# Swapping side chains on a minibinder for Csm2

A phenylalanine near the C-terminus of Csm2 was the one aromatic residue in a largely helical site otherwise made of leucines, small residues and charged side chains. Csm2 is a subunit of a bacterial type III CRISPR complex. All structures and binding outcomes described here came from computer prediction, not experiment.

Target sequence: MKMDKDSSLKLANKLSEDAKKIAQLWEGERGASKNKIRKFFSEFRRIERVYKNGGSTDESFYRILPQLKLIISKVYYDSQRSGNSLPMSIKSFFEKEIKSISVKEDFEEFMLYFEAILGFANLKN

Starting binder: SLKSLVLKLVKVIFAMNKKGPTKSLDKALKKLIKEILKFLAKDKGKPPPSKKRVDKAFKKFKKAFDKGGKDGVMKALIKLLKNS

Structure prediction before any mutation:
């Protein structure tokens, strides 16, 4: 029970205070384009729709997991293709977070975390 | 589990923030608050929460949302978990 309570507090803090800290870091980054970051969020939303349409089951999650992993490549490809690329700190954030997604609950938590960050961040176009 | 209930509650909070509060989202919020309080009471060997206690907690979360939106309710949730 204490461990369940501790993990619940960590989740709540991640989706509030930690998300605000990340949002502040992104606001301070040169090249942290609102449009580029929201474009990747839209990619995650599309994958989330496929997951939900499959019933939000373990099976539907494992079916879309390769698509999540491919976003790491898309993030780094975007950098090579564009002269105005996302900062390395933001690319590293995506890679770290995607690599941490191994079960459906991790994916659901990440979607909320990313949404929370974007909700706190005042990013420029 | 408690983490699962908290995750569901946060999903309701985010939906309320995006769409504004609705009758169905308020019902979902109150139900999840009840389930969390029930879980915490059971862990301490205490009886399930009374309707009055659930209503009080729900009103507190609604007030926190009205005053501070998503951020306000998240702070109320953290306080509930810490003090329980």
């Amino acid at each position: 029970m204490k461990m369940d309570k501790d993990s619940s507090l960590k989740l709540a803090n991640k989706l509030s205070e930690d998300a605000k800290k990340i949002a502040q870091l992104w606001e301070g980054e040169r090249g942290a384009s609102k449009n580029k970051i929201r474009k990747f969020f839209s990619e995650f939303r599309r994958i989330e729709r496929v997951y939900k349409n499959g019933g939000s089951t373990d099976e539907s999650f494992y079916r879309i997991l390769p698509q999540l992993k491919l976003i790491i490549s898309k993030v780094y490809y975007d950098s090579q293709r564009s002269g105005n690329s996302l900062p390395m700190s933001i690319k590293s954030f995506f890679e770290k977070e995607i690599k941490s997604i191994s079960v459906k609950e991790d994916f659901e938590e990440f979607m909320l975390y990313f949404e929370a960050i974007l909700g706190f961040a005042n990013l420029k176009n | 589990s408690l983490k699962s209930l908290v995750l569901k509650l946060v999903k309701v909070i985010f939906a309320m923030n995006k769409k504004g509060p609705t009758k169905s989202l308020d019902k979902a919020l109150k139900k999840l608050i009840k389930e969390i309080l029930k879980f915490l009471a059971k862990d301490k060997g205490k009886p399930p929460p009374s309707k009055k206690r659930v209503d009080k907690a729900f009103k507190k979360f609604k007030k926190a949302f009205d005053k501070g939106g998503k951020d306000g309710v998240m702070k109320a949730l953290i306080k509930l978990l810490k003090n329980s």

The 84-residue binder met the target mainly through helices 1 and 4. Each mutant was made from the running best and compared with it.

## D to Y at position 71

Swapping D to Y at position 71, in helix 4, was predicted to destabilize the complex. The aspartate had formed a salt bridge with target K20, despite lying near the like-charged E17. Tyrosine packed against target S16, E17, K20 and F120 and hydrogen-bonded to E17, which apparently did not repay the lost charge pair.

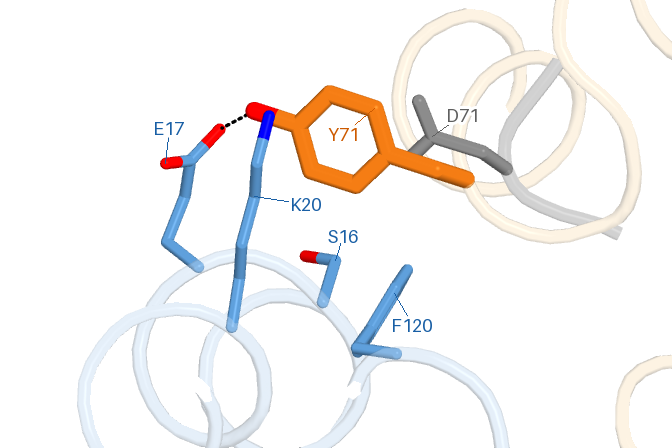
D to Y at position 71, with the old side chain gray, the new one orange and target S16, E17, K20 and F120 blue. Dashes in these pictures mark polar contacts in a single prediction; the text counts only contacts that most of the models share.

## K to M at position 70

The mutant with K to M at position 70 was expected to be a stronger binder, and became the running best. This helix 4 lysine had touched only target F120, whereas methionine also reached A116 and G119. An uncharged side chain probably suited that nonpolar patch better.

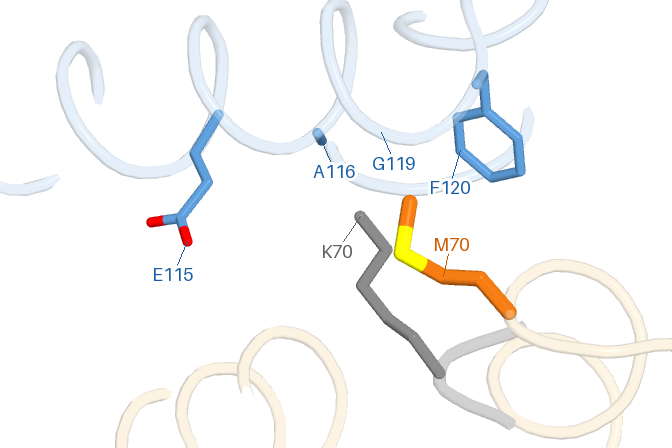
K to M at position 70, with target E115, A116, G119 and F120.

## L to I at position 2

L to I at position 2, at the start of helix 1, was computed to be strongly unfavorable. Leucine had packed against target K5 and S8. Isoleucine kept the backbone hydrogen bond to target D4 but packed only there, perhaps because branching nearer the backbone redirected its bulk.

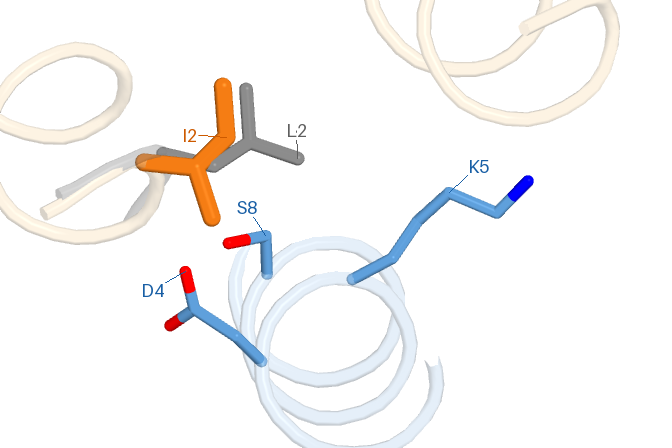
L to I at position 2, with target D4, K5 and S8.

## M to Y at position 74

M to Y at position 74, in helix 4, was expected to give a much weaker binder. Methionine had lain against target A12, L15 and S16. Tyrosine traded A12 for F120, while binder M70 lost target A116, suggesting that the rigid ring disturbed neighboring packing.

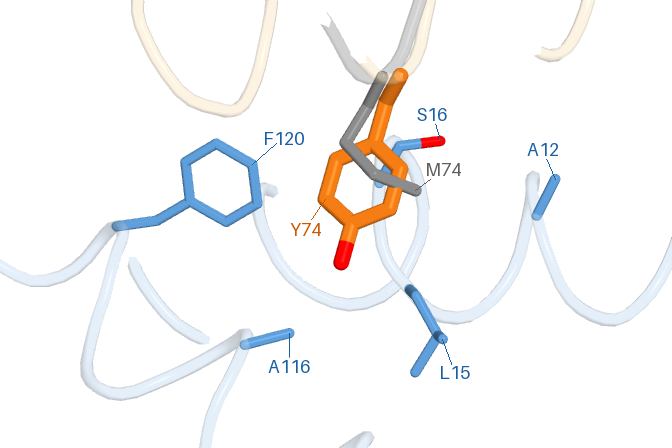
M to Y at position 74, with target A12, L15, S16, A116 and F120.

## D to N at position 71

The swap of D to N at position 71 was computed to be unfavorable. Asparagine still touched target K20 and F120, but a hydrogen bond replaced the salt bridge to K20. Since tyrosine had also fared worse, the negative charge seemed to be what mattered.

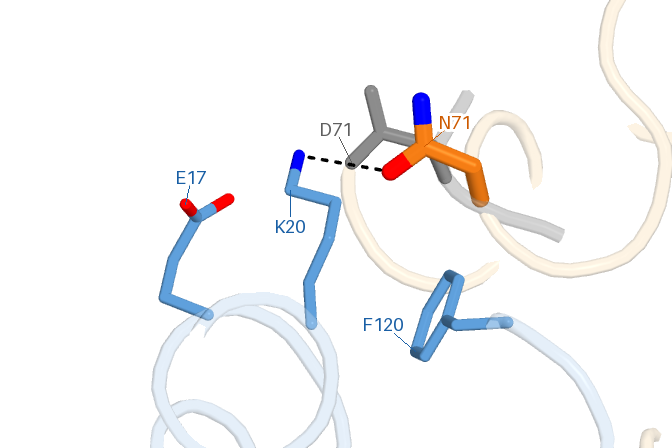
D to N at position 71, with target E17, K20 and F120.

## M to F at position 70

M to F at position 70 was predicted to leave stability about unchanged, so methionine stayed. The ring kept target F120 but lost A116 and G119, and binder M74 lost target L15. Nonpolar character at position 70 may therefore have counted for more than reach.

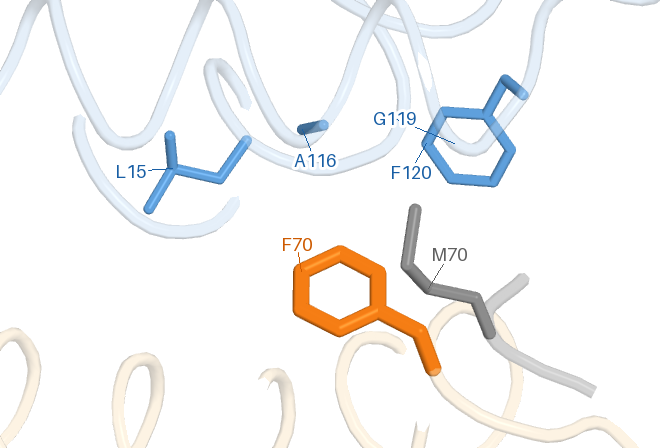
M to F at position 70, with target L15, A116, G119 and F120.

## F to Y at position 14

With F to Y at position 14, in helix 1, the mutant was expected to be a weaker binder. Both rings packed against target L112, E115 and A116, and tyrosine added a hydrogen bond to the L112 backbone. Fitting and desolvating the hydroxyl may have cost more than that bond returned.

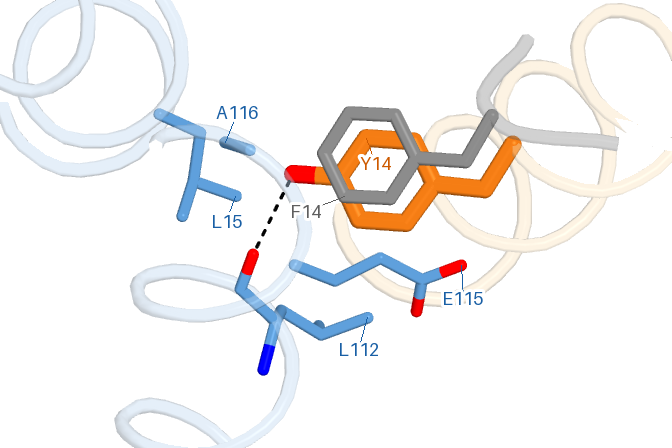
F to Y at position 14, with target L15, L112, E115 and A116.

## V to K at position 10

V to K at position 10 was predicted to destabilize the complex severely. This helix 1 valine had rested on target L15. The mutant could not be placed reliably, so its contacts were unknown, but a long, charged side chain was probably a poor match for that leucine.

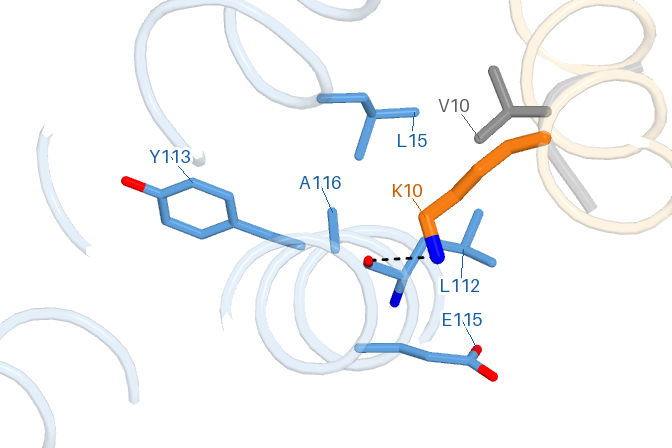
V to K at position 10, with target L15, L112, Y113, E115 and A116.

## F to I at position 14

F to I at position 14 was predicted to stabilize the complex and was carried forward. Isoleucine kept target L112, E115 and A116. Binder V6, L7 and V10 gained target A12, E109 and L112, respectively, while binder M74 and L81 lost target L15 and S8. The smaller side chain may have let helix 1 settle closer.

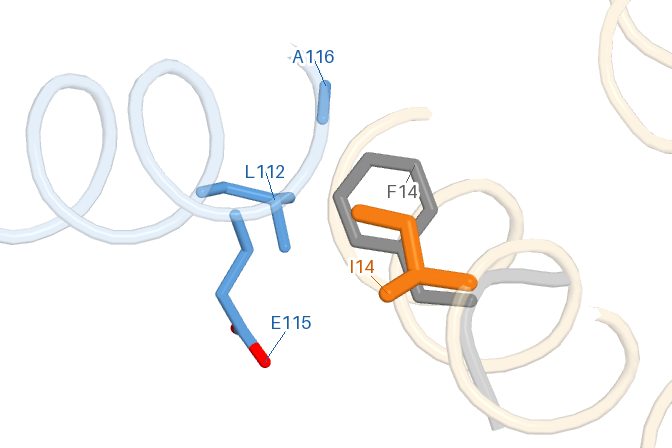
F to I at position 14, with target L112, E115 and A116.

## L to I at position 2, alongside I14

In this background, L to I at position 2 was computed to be unfavorable. Isoleucine packed against target D4 and S8 but lost K5 and the backbone hydrogen bond to D4, and binder V6 left target A12. Both isoleucine mutants had lost K5, hinting that leucine's reach toward it mattered.

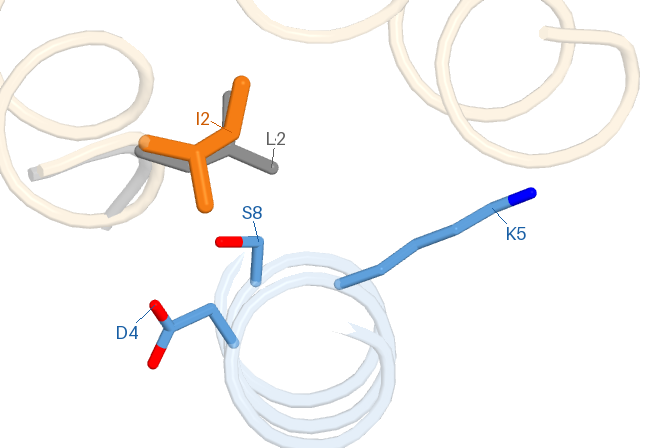
L to I at position 2, with target D4, K5 and S8.

## L to V at position 81

The mutant carrying L to V at position 81, late in helix 4, was expected to be a weaker binder. Valine still touched target L9, but the backbone hydrogen bond to target K5 passed to binder K82. Binder L7 and I78 lost target E109 and N13, as though the shorter side chain had shifted the fit.

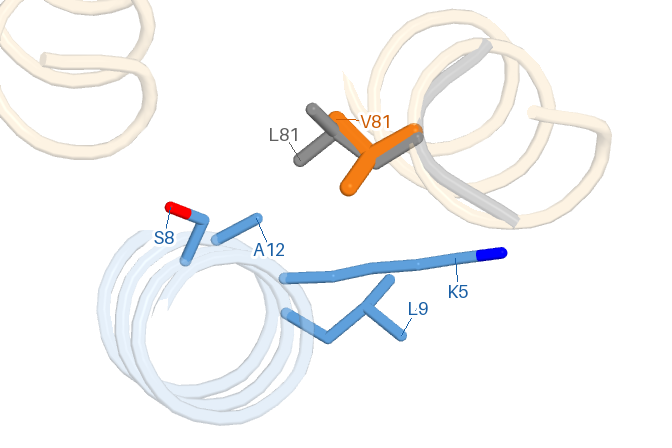
L to V at position 81, with target K5, S8, L9 and A12.

## K to E at position 3

K to E at position 3, in helix 1, was computed to be roughly neutral and was not kept. The salt bridge with target E109 disappeared, but glutamate held on to S8 and L11 and hydrogen-bonded to S7. That new bond may have compensated, or the bridge contributed little.

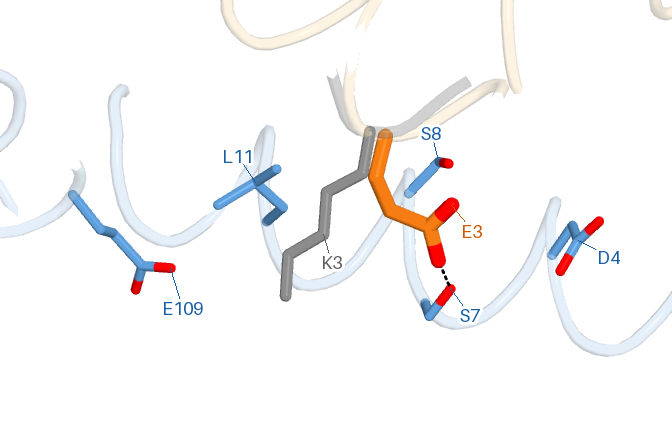
K to E at position 3, with target D4, S7, S8, L11 and E109.

## L to A at position 81

L to A at position 81 was expected to make a far weaker binder. Leucine had packed against target L9, whereas the mutant had no dependable binding arrangement to inspect. The decline from leucine through valine to alanine suggested a need for nonpolar bulk.

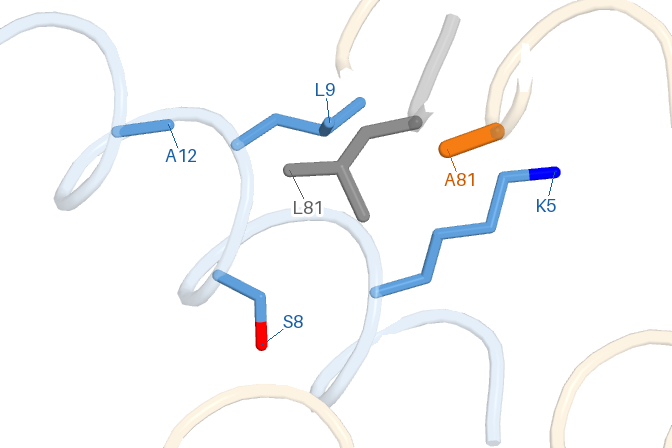
L to A at position 81, with target K5, S8, L9 and A12.

## D to S at position 43

D to S at position 43, in helix 2, left predicted stability much the same and was set aside. Aspartate had touched target M1, while serine made no lasting contact. That encounter with the target's terminal loop seemed dispensable.

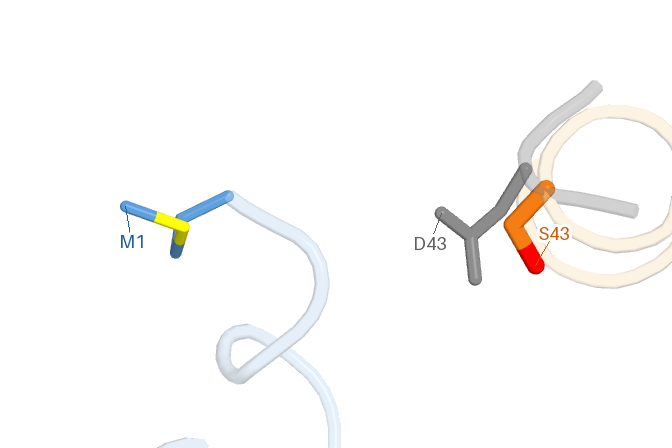
D to S at position 43, with target M1.

## K to A at position 42

K to A at position 42 was computed to make little difference, and lysine stayed. Neither side chain at this helix 2 position consistently met the target. A salt bridge appeared between binder K18 and target E115, without evident benefit.

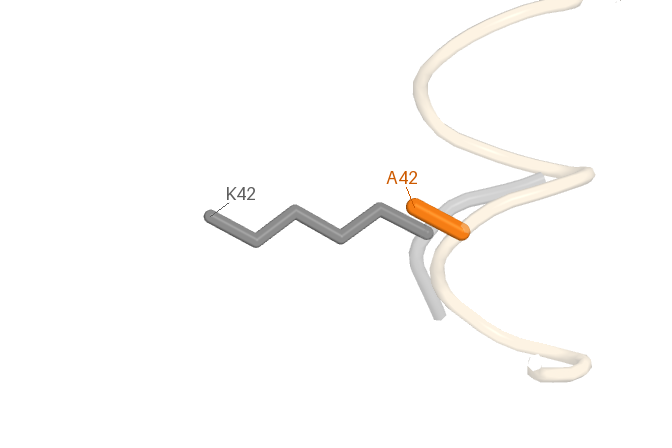
K to A at position 42, with no target residue close enough to be drawn.

## Swaps at positions 4, 7, 18 and 84

One mutant combined S to R at position 4, L to M at position 7, K to R at position 18 and S to N at position 84. It was predicted to stabilize the complex and became the running best.

In helix 1, methionine kept the leucine's contacts with target L11 and E109 and added E108 and L112, although binder I14 lost L112. Binder K18 had sat near the like-charged target R45, whereas neither new arginine had a persistent target contact. Position 84, in the terminal loop, only grazed target K5 before and after. Broader packing and reduced repulsion were both plausible causes, but no swap was tested alone.

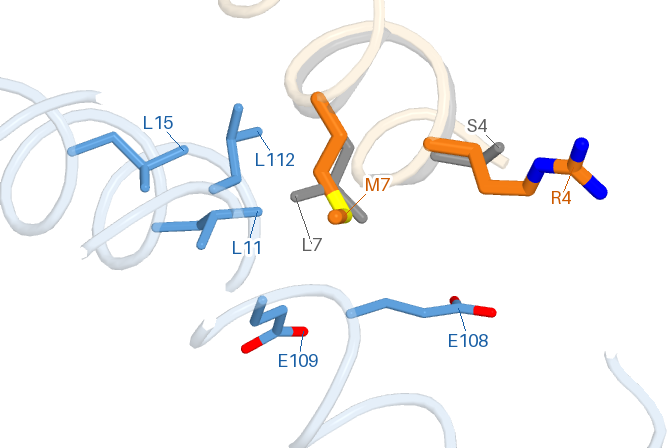
L to M at position 7 and S to R at position 4, with target L11, L15, E108, E109 and L112.

## K to D at position 75

K to D at position 75, in helix 4, was expected to give a comparable binder and was not retained. Lysine had been close to target K20, while aspartate made no stable contact. Any repulsion between the lysines was presumably minor.

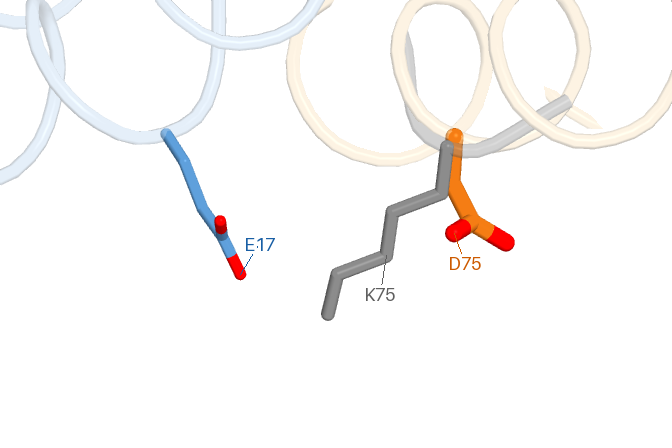
K to D at position 75, with target E17.

## Swaps at positions 2, 17, 75 and 78

Together, L to V at position 2, N to L at position 17, K to E at position 75 and I to L at position 78 were computed to be strongly unfavorable.

In helix 1, valine exchanged target K5 for D4, and L17 lacked the asparagine's hydrogen bond to the backbone of target G119. In helix 4, E75 no longer neighbored target K20, and L78 added target A12 to its N13 contact. Binder V6 and M70 lost target A12 and G119. The earlier isoleucine mutants made position 2 a suspect, but blame could not be assigned.

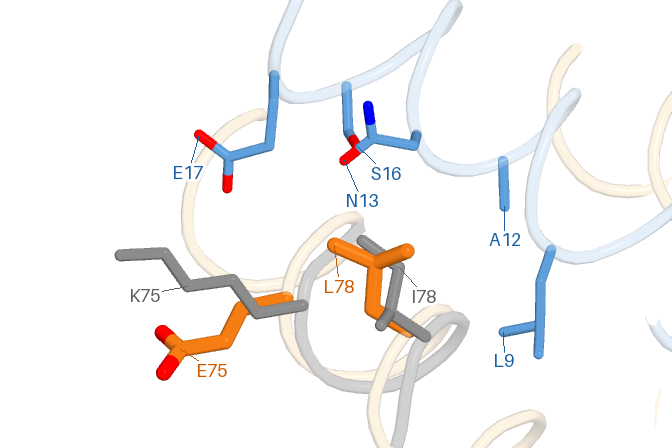
I to L at position 78 and K to E at position 75, with target L9, A12, N13, S16 and E17.

## The resulting design

The overall best carried R4, M7, I14, R18, M70 and N84. It was expected to be a far stronger binder than the start, and its interface was modelled with confidence.

Final binder: SLKRLVMKLVKVIIAMNRKGPTKSLDKALKKLIKEILKFLAKDKGKPPPSKKRVDKAFKKFKKAFDKGGMDGVMKALIKLLKNN

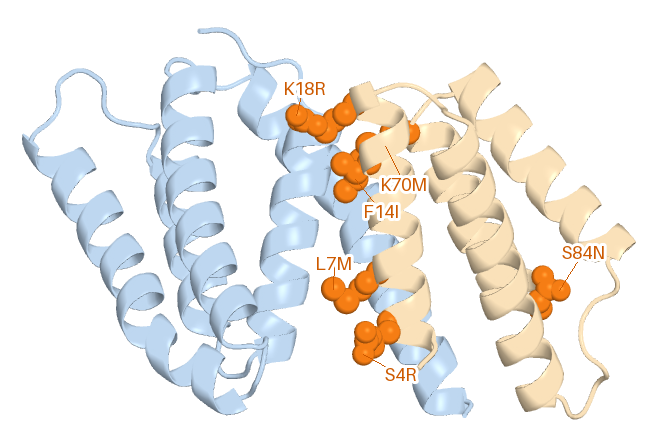
The final complex, with the target pale blue, the binder pale orange and side chains differing from the start as orange spheres.

## What this target wants from a binder

The predictions favored well-fitted nonpolar side chains on helices 1 and 4. Helix 1 did best with leucine at position 2 against target K5 and S8, valine at 10 against L15 and L112, and isoleucine at 14 against E115 and A116. Methionine at 7 had support only as part of a group.

Helix 4 did best with methionine or phenylalanine at position 70 on target F120, methionine at 74 by S16, and leucine at 81 on L9. Aspartate at 71, paired with target K20, was the charge most clearly worth keeping, while binder positions 3, 42, 43 and 75 tolerated the swaps tried.

The predictions argued against isoleucine at binder position 2, lysine at 10, tyrosine at 14 or 74, a neutral residue at 71 and smaller side chains at 81.